# Binding a START-like protein from Porphyromonas

An isoleucine sits on a helix of this target, with a valine one turn before it and a leucine one turn after. Together they form a nonpolar ridge, flanked by charged side chains. The target is a START-like domain-containing protein from Porphyromonas, and the binder is an 82-residue miniprotein. Every structure and binding outcome here comes from computation rather than experiment.

Target sequence: MKKEKYHLEYVFDRVSQDSLWRKLSTEDGLVEWFADGVMIEGDRIHFCWSDEDCSSATISEVRSGEAIRFDWEDDPGTYMEFCIHTTELTGSRSLEITDFAESVERMIAIGLWDKQIDRLKHSLGVQH

Starting binder: SMKEEIKKVFPPKNEEEEELLERLAELFEEYGGELDPIGELMVRVLLEQPGKTVEEKIEIGKRLYKMKIRRINREFRKKNNQ

Co-folded model of the target and the binder:
């Protein structure tokens, strides 16, 4: 079964763009919520969850403060992308996540994202 | 037991479902897991997969559980940070 693209969006109230961007784009930021180890080498990023469980990606697009995309080296054609959106009328800020999953995996992947975003919000000092 | 817990949350409708639930309980116990909300979602998704054998569903269950361990094992691999 082929992996299919899907999108998620999470609202972040009272969070600055710079604070959220740091959590999405830096070793020190990502290690607080996304993976146990994070290392950036040029245009490559390495995520580890244990000594034997690591994944590498190419950082294929960066729009500073707005978007970053990670193309998975172990699964060509798939990627993870974070985009920050700001609604000018309300000043509301949201994070759009683009990811890939097989249809049978998608509901579980969404549930896992919900928990990871809760940890991201906690690391930013945001409740809800 | 995990087999009792899982069948209480998901009462099997027939023998095939009972076999699946018992094998999923064994899988969760083997990995030291609990029947938390993600685990419950895994069971629900697998019970609803049409046209798959119990063996095929167990193989999918192994993949889903590995995703969970990687991404959100309680407190980000609490065992590994001891």
């Amino acid at each position: 079964m082929k992996k299919e693209k899907y999108h998620l969006e999470y609202v972040f109230d009272r969070v600055s763009q710079d604070s959220l961007w740091r959590k999405l784009s830096t070793e020190d930021g990502l290690v607080e919520w996304f993976a146990d180890g994070v290392m950036i080498e040029g245009d490559r990023i390495h995520f580890c969850w244990s000594d034997e469980d690591c994944s590498s990606a190419t950082i294929s697009e960066v729009r500073s403060g707005e978007a970053i995309r990670f193309d998975w080296e172990d699964d060509p054609g798939t990627y993870m992308e974070f985009c920050i959106h700001t609604t000018e009328l309300t000043g509301s800020r949201s994070l759009e996540i683009t990811d890939f999953a097989e249809s049978v995996e998608r509901m579980i992947a969404i549930g896992l994202w919900d928990k990871q975003i809760d940890r991201l919000k906690h690391s930013l000092g945001v409740q809800h | 037991s995990m087999k009792e817990e899982i069948k209480k949350v998901f009462p099997p409708k027939n023998e095939e479902e009972e076999e699946l639930l018992e094998r999923l309980a064994e899988l969760f116990e083997e990995y030291g897991g609990e029947l938390d909300p993600i685990g419950e979602l895994m069971v629900r998704v697998l019970l609803e997969q049409p046209g798959k054998t119990v063996e095929e569903k167990i193989e999918i269950g192994k993949r889903l559980y590995k995703m969970k361990i990687r991404r959100i094992n309680r407190e980000f691999r609490k065992k590994n940070n001891q």

The ridge is the target's V104, I108 and L112. The binder's helices 3 and 4 lie against it, and the end of helix 4 and the following loop reach the target's strands at D36, W49, D53 and S55. Each round makes swaps in the best binder so far, called the template.

## Round 1: M42->I, T53->S, I72->V

We look first at M42->I, T53->S and I72->V. The predicted call is reduced binding. Position 42 on helix 3 still touches the target's I108, and loop position 53 has no steady contact either way. On helix 4, the shorter V72 keeps the target's K115 but loses L112. That may be the cost, though this round cannot separate the swaps.

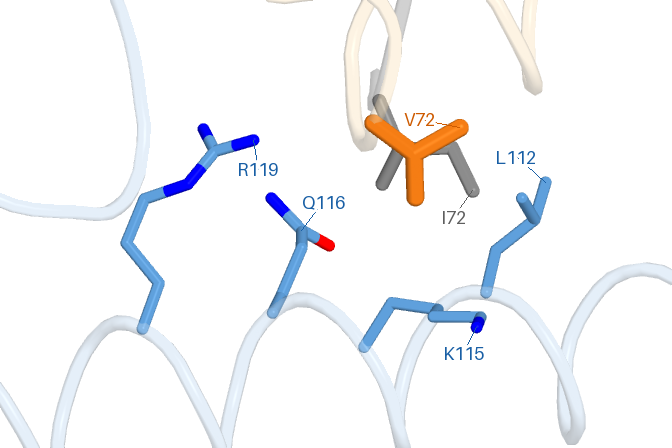
I72->V beside the target's L112, K115, Q116 and R119, with the old side chain gray, the new one orange and target residues blue. The close-ups each come from a single predicted structure, whose polar contacts are dashed; the text counts only contacts that most of the models share.

## Round 2: L41->V, K68->A, R77->Y

Judged against the template, the L41->V, K68->A, R77->Y variant has a far looser predicted hold. V41 on helix 3 keeps the target's I108 but loses M107, and A68 on helix 4 only grazes the target's L112. In the loop, tyrosine gives up arginine's salt bridge to the target's D36 and its hydrogen bond to the W49 backbone. Each loss could contribute.

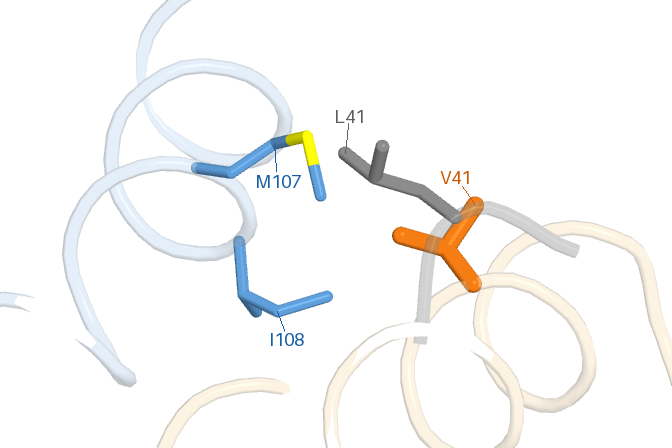
L41->V with the target's M107 and I108.

## Round 3: R71->E

R71->E renders the binder less sticky in the model. From helix 4, arginine lies against the target's L112, W113 and Q116 and hydrogen-bonds to Q116. Glutamate instead touches the target's K115 and pairs with R119, while the binder's I72 loses its packing and R70 its hydrogen bond. A new salt bridge apparently cannot replace arginine's long reach and polar tip.

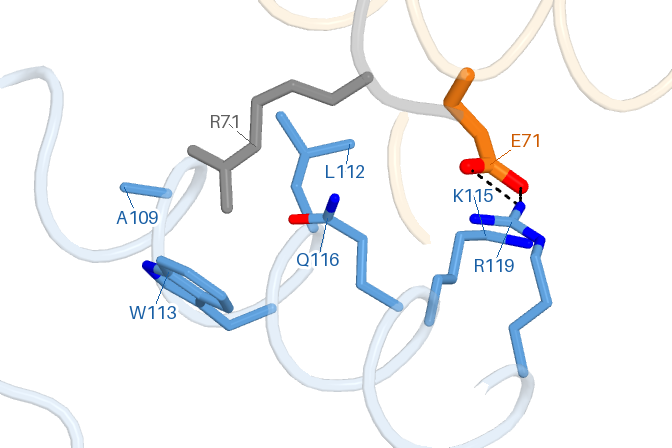
R71->E among the target's A109, L112, W113, K115, Q116 and R119.

## Round 4: M67->L, R71->L, I72->E

Next come M67->L, R71->L and I72->E, all on helix 4. The predicted call is greatly reduced binding. M67 spans the target's E105, A109 and L112, whereas branched leucine reaches only L112. L71 touches the target's L112 and K115 but loses W113 and Q116, and E72 has no steady partner. The binder's K66 gains a salt bridge to the target's D53, seemingly too little to offset the lost packing.

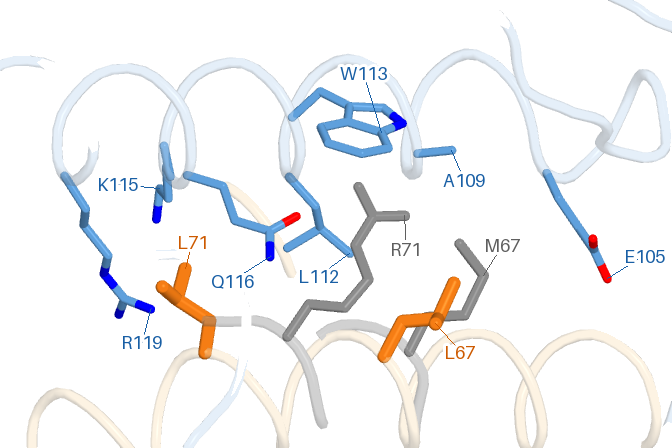
R71->L and M67->L along the target helix from E105 to R119.

## Round 5: R70->T, R71->I, E75->P

With R70->T, R71->I and E75->P, the modelled hold is far looser than the template's. The variant has no reliable docked position, so only the old contacts can guide us. R70 on helix 4 rests on the target's W49, pairs with D53 and hydrogen-bonds to S55, a reach threonine lacks. Losing R71 or stiffening the loop with proline may also matter.

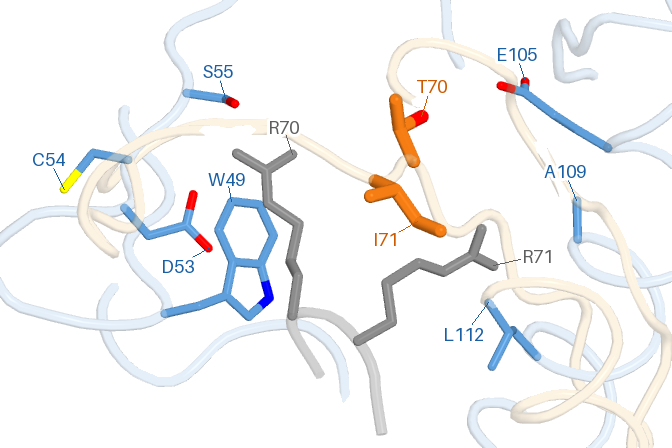
R71->I and R70->T, with the variant laid onto the earlier pose, near the target's W49, D53, S55 and L112.

## Round 6: M42->F, R71->Y, R77->H

M42->F, R71->Y and R77->H make the binder far less sticky by prediction. Again its placement is uncertain. Rigid rings replace flexible chains facing the target's I108, Q116 and D36, so crowding and lost polar bonds are plausible causes, though neither is demonstrated.

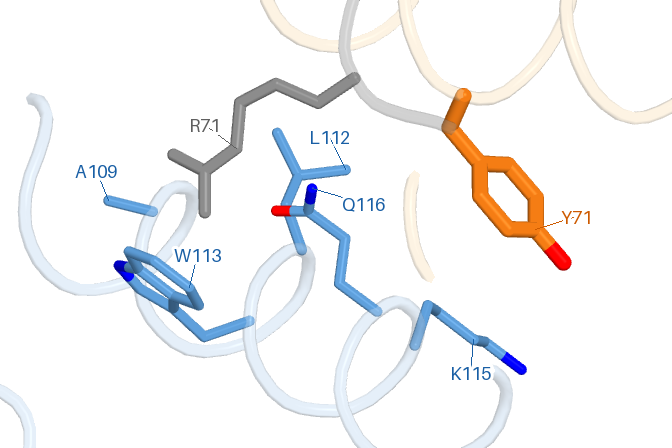
R71->Y with the target's A109, L112, W113, K115 and Q116.

## Round 7: I38->Q, L64->M, R70->V

Now consider I38->Q, L64->M and R70->V. The predicted call is much weaker binding, with no trustworthy pose. Glutamine puts a polar group where helix 3 covers the target's G111 and L112, and valine cannot make R70's polar bonds. L64, on helix 4, normally meets the target's E105 and I108, and the effect of methionine there is unknown.

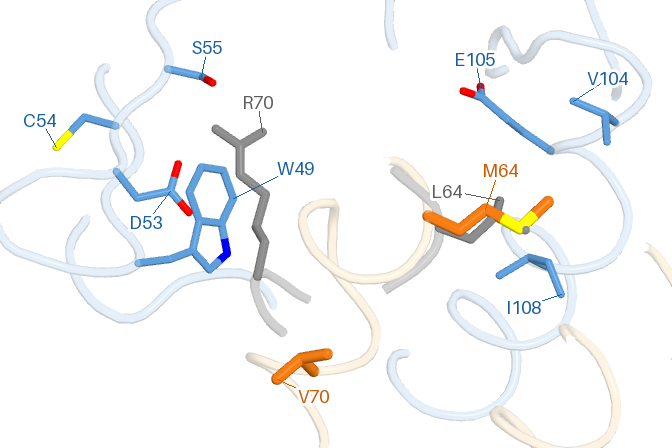
R70->V and L64->M, with the variant laid onto the earlier pose, near the target's W49, D53, S55, E105 and I108.

## Round 8: M42->I

Against the template, M42->I alone gives a firmer predicted hold. Both side chains touch the target's I108, so the partner does not explain the gain. The less flexible isoleucine may simply fit the ridge better. Round 1's decline therefore probably involves its other swaps. The new template carries I42.

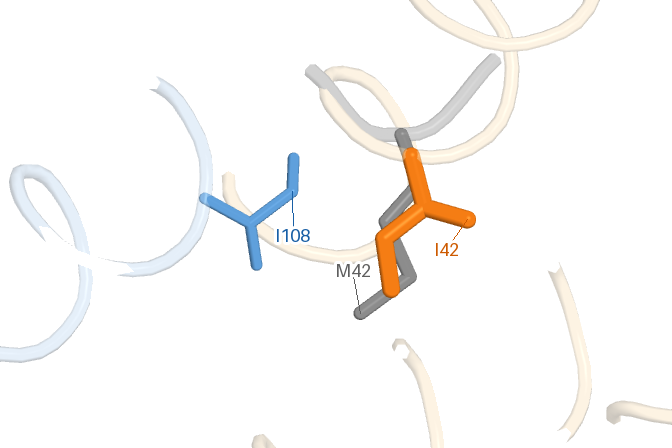
M42->I with the target's I108.

## Round 9: E40->Q, I72->V, R74->K

E40->Q, I72->V and R74->K leave the binder far less sticky in the model. Position 40 on helix 3 has no steady contact before or after. V72 loses the target's L112 and a backbone hydrogen bond to R119, and only brushes K115. In this template, loop residue R74 pairs with the target's D36 and hydrogen-bonds to the backbone of V31 and A35, while lysine merely touches R119. Either site could contribute.

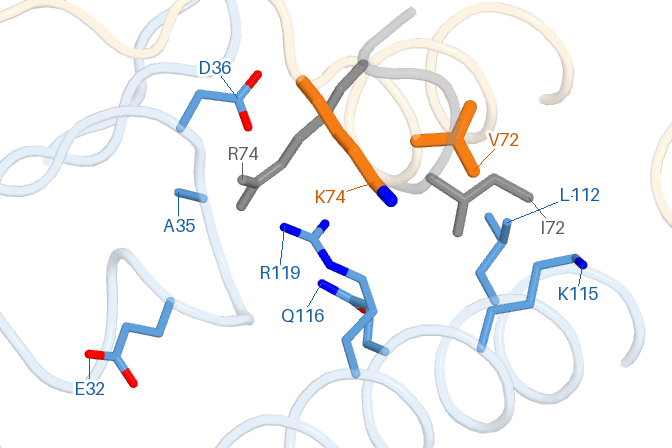
R74->K and I72->V near the target's D36, L112, K115 and R119.

## Round 10: L64->F

We turn to L64->F. The predicted call is sharply reduced binding. The ring keeps the target's E105 and I108 and adds V104, but the binder's I38 loses the target's L112. In these surroundings, the extra bulk may shift how the helices sit on the ridge.

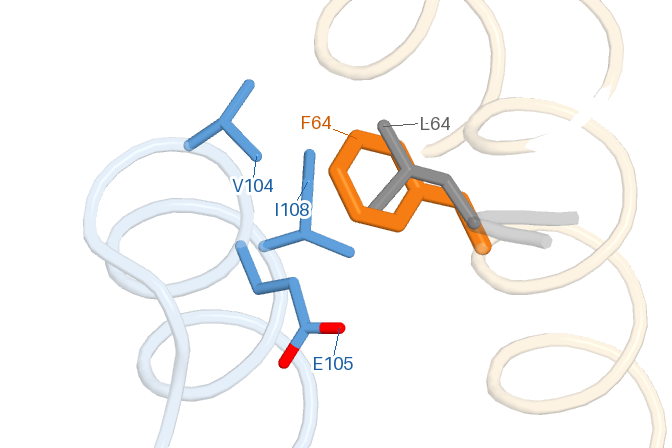
L64->F with the target's V104, E105 and I108.

## Round 11: Q49->E, I60->L, L64->F

Compared with the template, the Q49->E, I60->L, L64->F variant has a firmer modelled hold. The binder's E49, in a loop, and L60, on helix 4, touch the target's V104 as their predecessors do. F64 has the same partners as in round 10, but now I38 keeps the target's L112 and adds K115, while the binder's V45 gains I108. The binder's K68 loses L112.

Perhaps the neighboring swaps make room for the ring, though their separate roles are untested. All three enter the template.

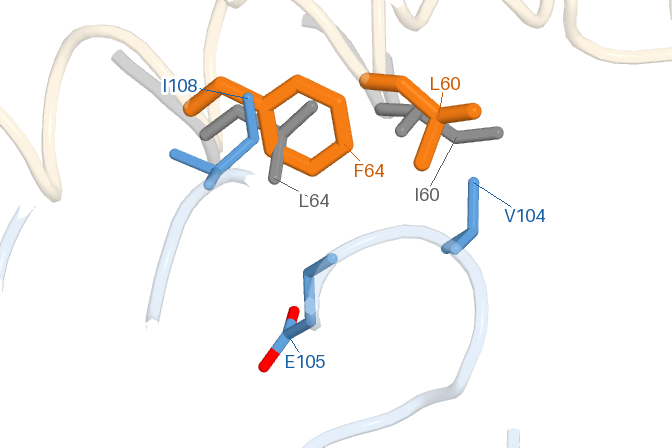
L64->F and I60->L with the target's V104, E105 and I108.

## Round 12: E40->Q

E40->Q renders the binder about as sticky as before, by prediction. Neither side chain steadily touches the target, which probably explains why removing the charge matters little. The template keeps E40.

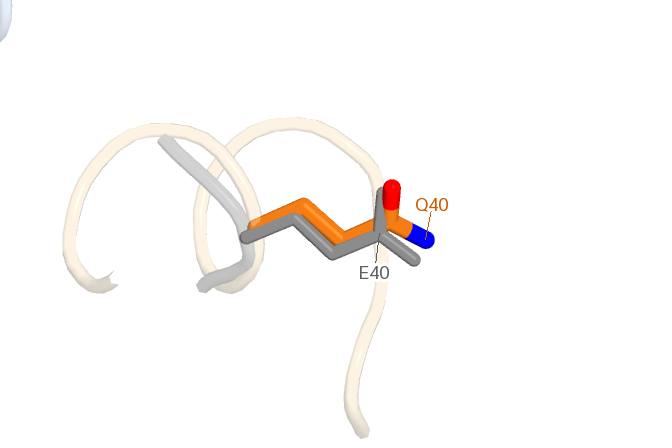
E40->Q, with no target residue close enough to draw.

## Round 13: R63->E, E75->D, F76->A

Here we take R63->E, E75->D and F76->A. The predicted call is reduced binding. R63 on helix 4 pairs with the target's E102 and E105, and glutamate, sharing their charge, loses both. In the loop, the shorter D75 loses E75's salt bridge to the target's R119, while position 76 has no steady contact either way. The binder's M67 also slips off the target's E105 and I108. Lost charge pairing is a likely contributor.

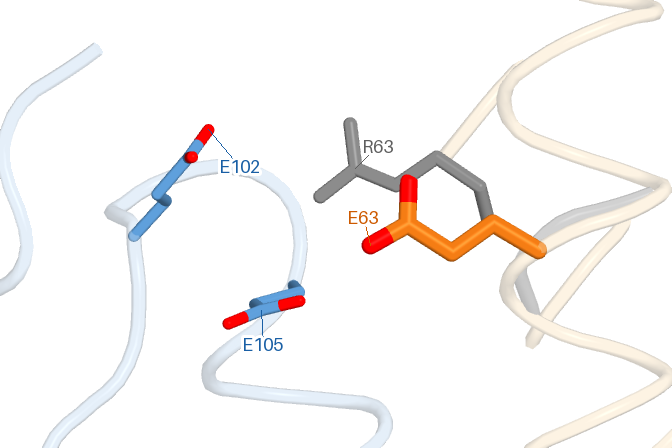
R63->E with the target's E102 and E105.

## Round 14: R74->K

With R74->K, the predicted hold is neither firmer nor looser to any clear degree. Lysine loses the salt bridge to the target's D36, so that pair seems dispensable in this template, which keeps R74. Together with round 12, this casts suspicion on I72->V in round 9, although the template has since changed.

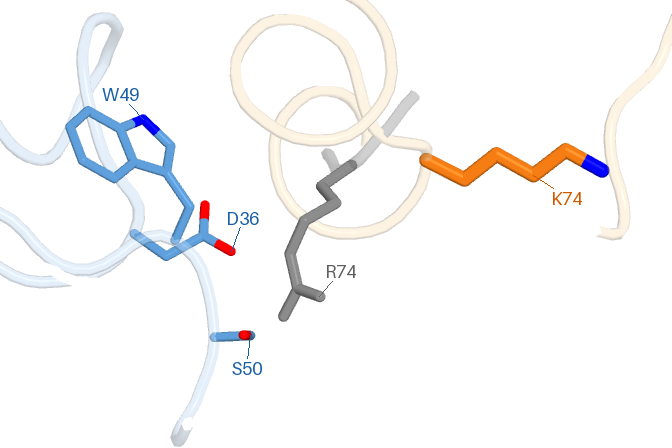
R74->K near the target's D36, W49 and S50.

## Round 15: I42->M, I72->V, F76->Y

I42->M, I72->V and F76->Y make the binder less sticky in the model. M42 still touches the target's I108, V72 this time keeps the target's L112 and K115, and Y76 has no steady partner. The contacts do not explain the decline, but undoing round 8's swap plausibly contributes.

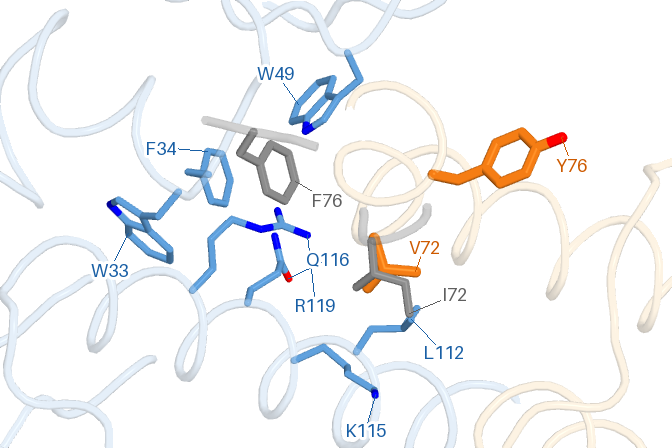
I72->V and F76->Y near the target's W33, F34, W49, L112, K115, Q116 and R119.

## Round 16: K79->R

Consider K79->R. The predicted call is essentially unchanged binding. This loop position stays positive and makes no steady target contact with either residue, so the template keeps K79.

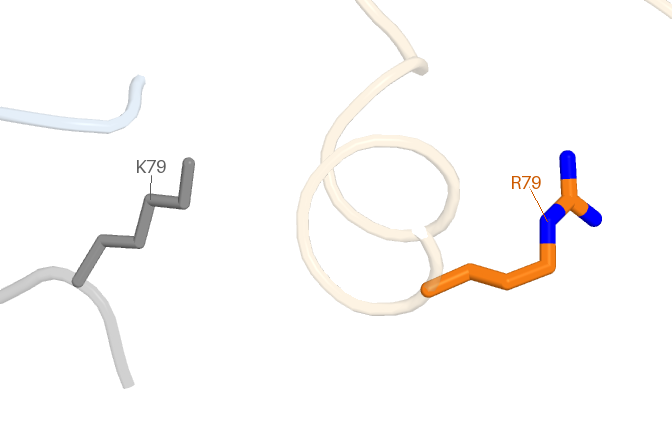
K79->R, with the old binder laid onto the new pose and no target residue close enough to draw.

## What this target wants from a binder

The best design is the round 11 template, carrying M42->I, Q49->E, I60->L and L64->F. It has a confidently modelled interface and is predicted to bind far better than the start.

Final binder: SMKEEIKKVFPPKNEEEEELLERLAELFEEYGGELDPIGELIVRVLLEEPGKTVEEKIELGKRFYKMKIRRINREFRKKNNQ

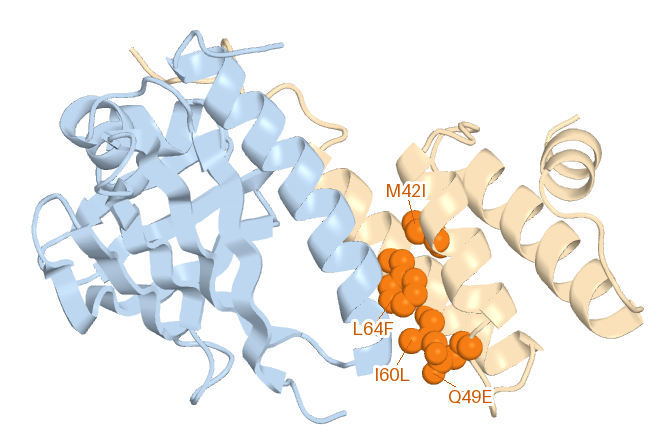
The final complex, with the target pale blue, the binder pale orange and side chains that differ from the start as orange spheres.

The predictions favor nonpolar cover over the target's V104, I108 and L112, supplied by the binder's I38, L41, I42, V45, L60, F64, M67 and I72. Isoleucine is preferred to methionine at 42, and F64 is favored only in the company of E49 and L60.

Around that core, they favor long, charged side chains: the binder's R63 toward the target's E102 and E105, R70 toward W49, D53 and S55, R71 toward W113 and Q116, and E75 toward R119. Only R71 is tested alone, so the other assignments are less certain. Binder positions 40, 74 and 79 tolerate the conservative swaps tried.

The predictions argue against glutamate at 71 and against adding bulk at 64 by itself. More tentatively, since the evidence comes from combined swaps, they disfavor shortening 41 or 72, putting a polar residue at 38, and removing the arginines at 63 and 70.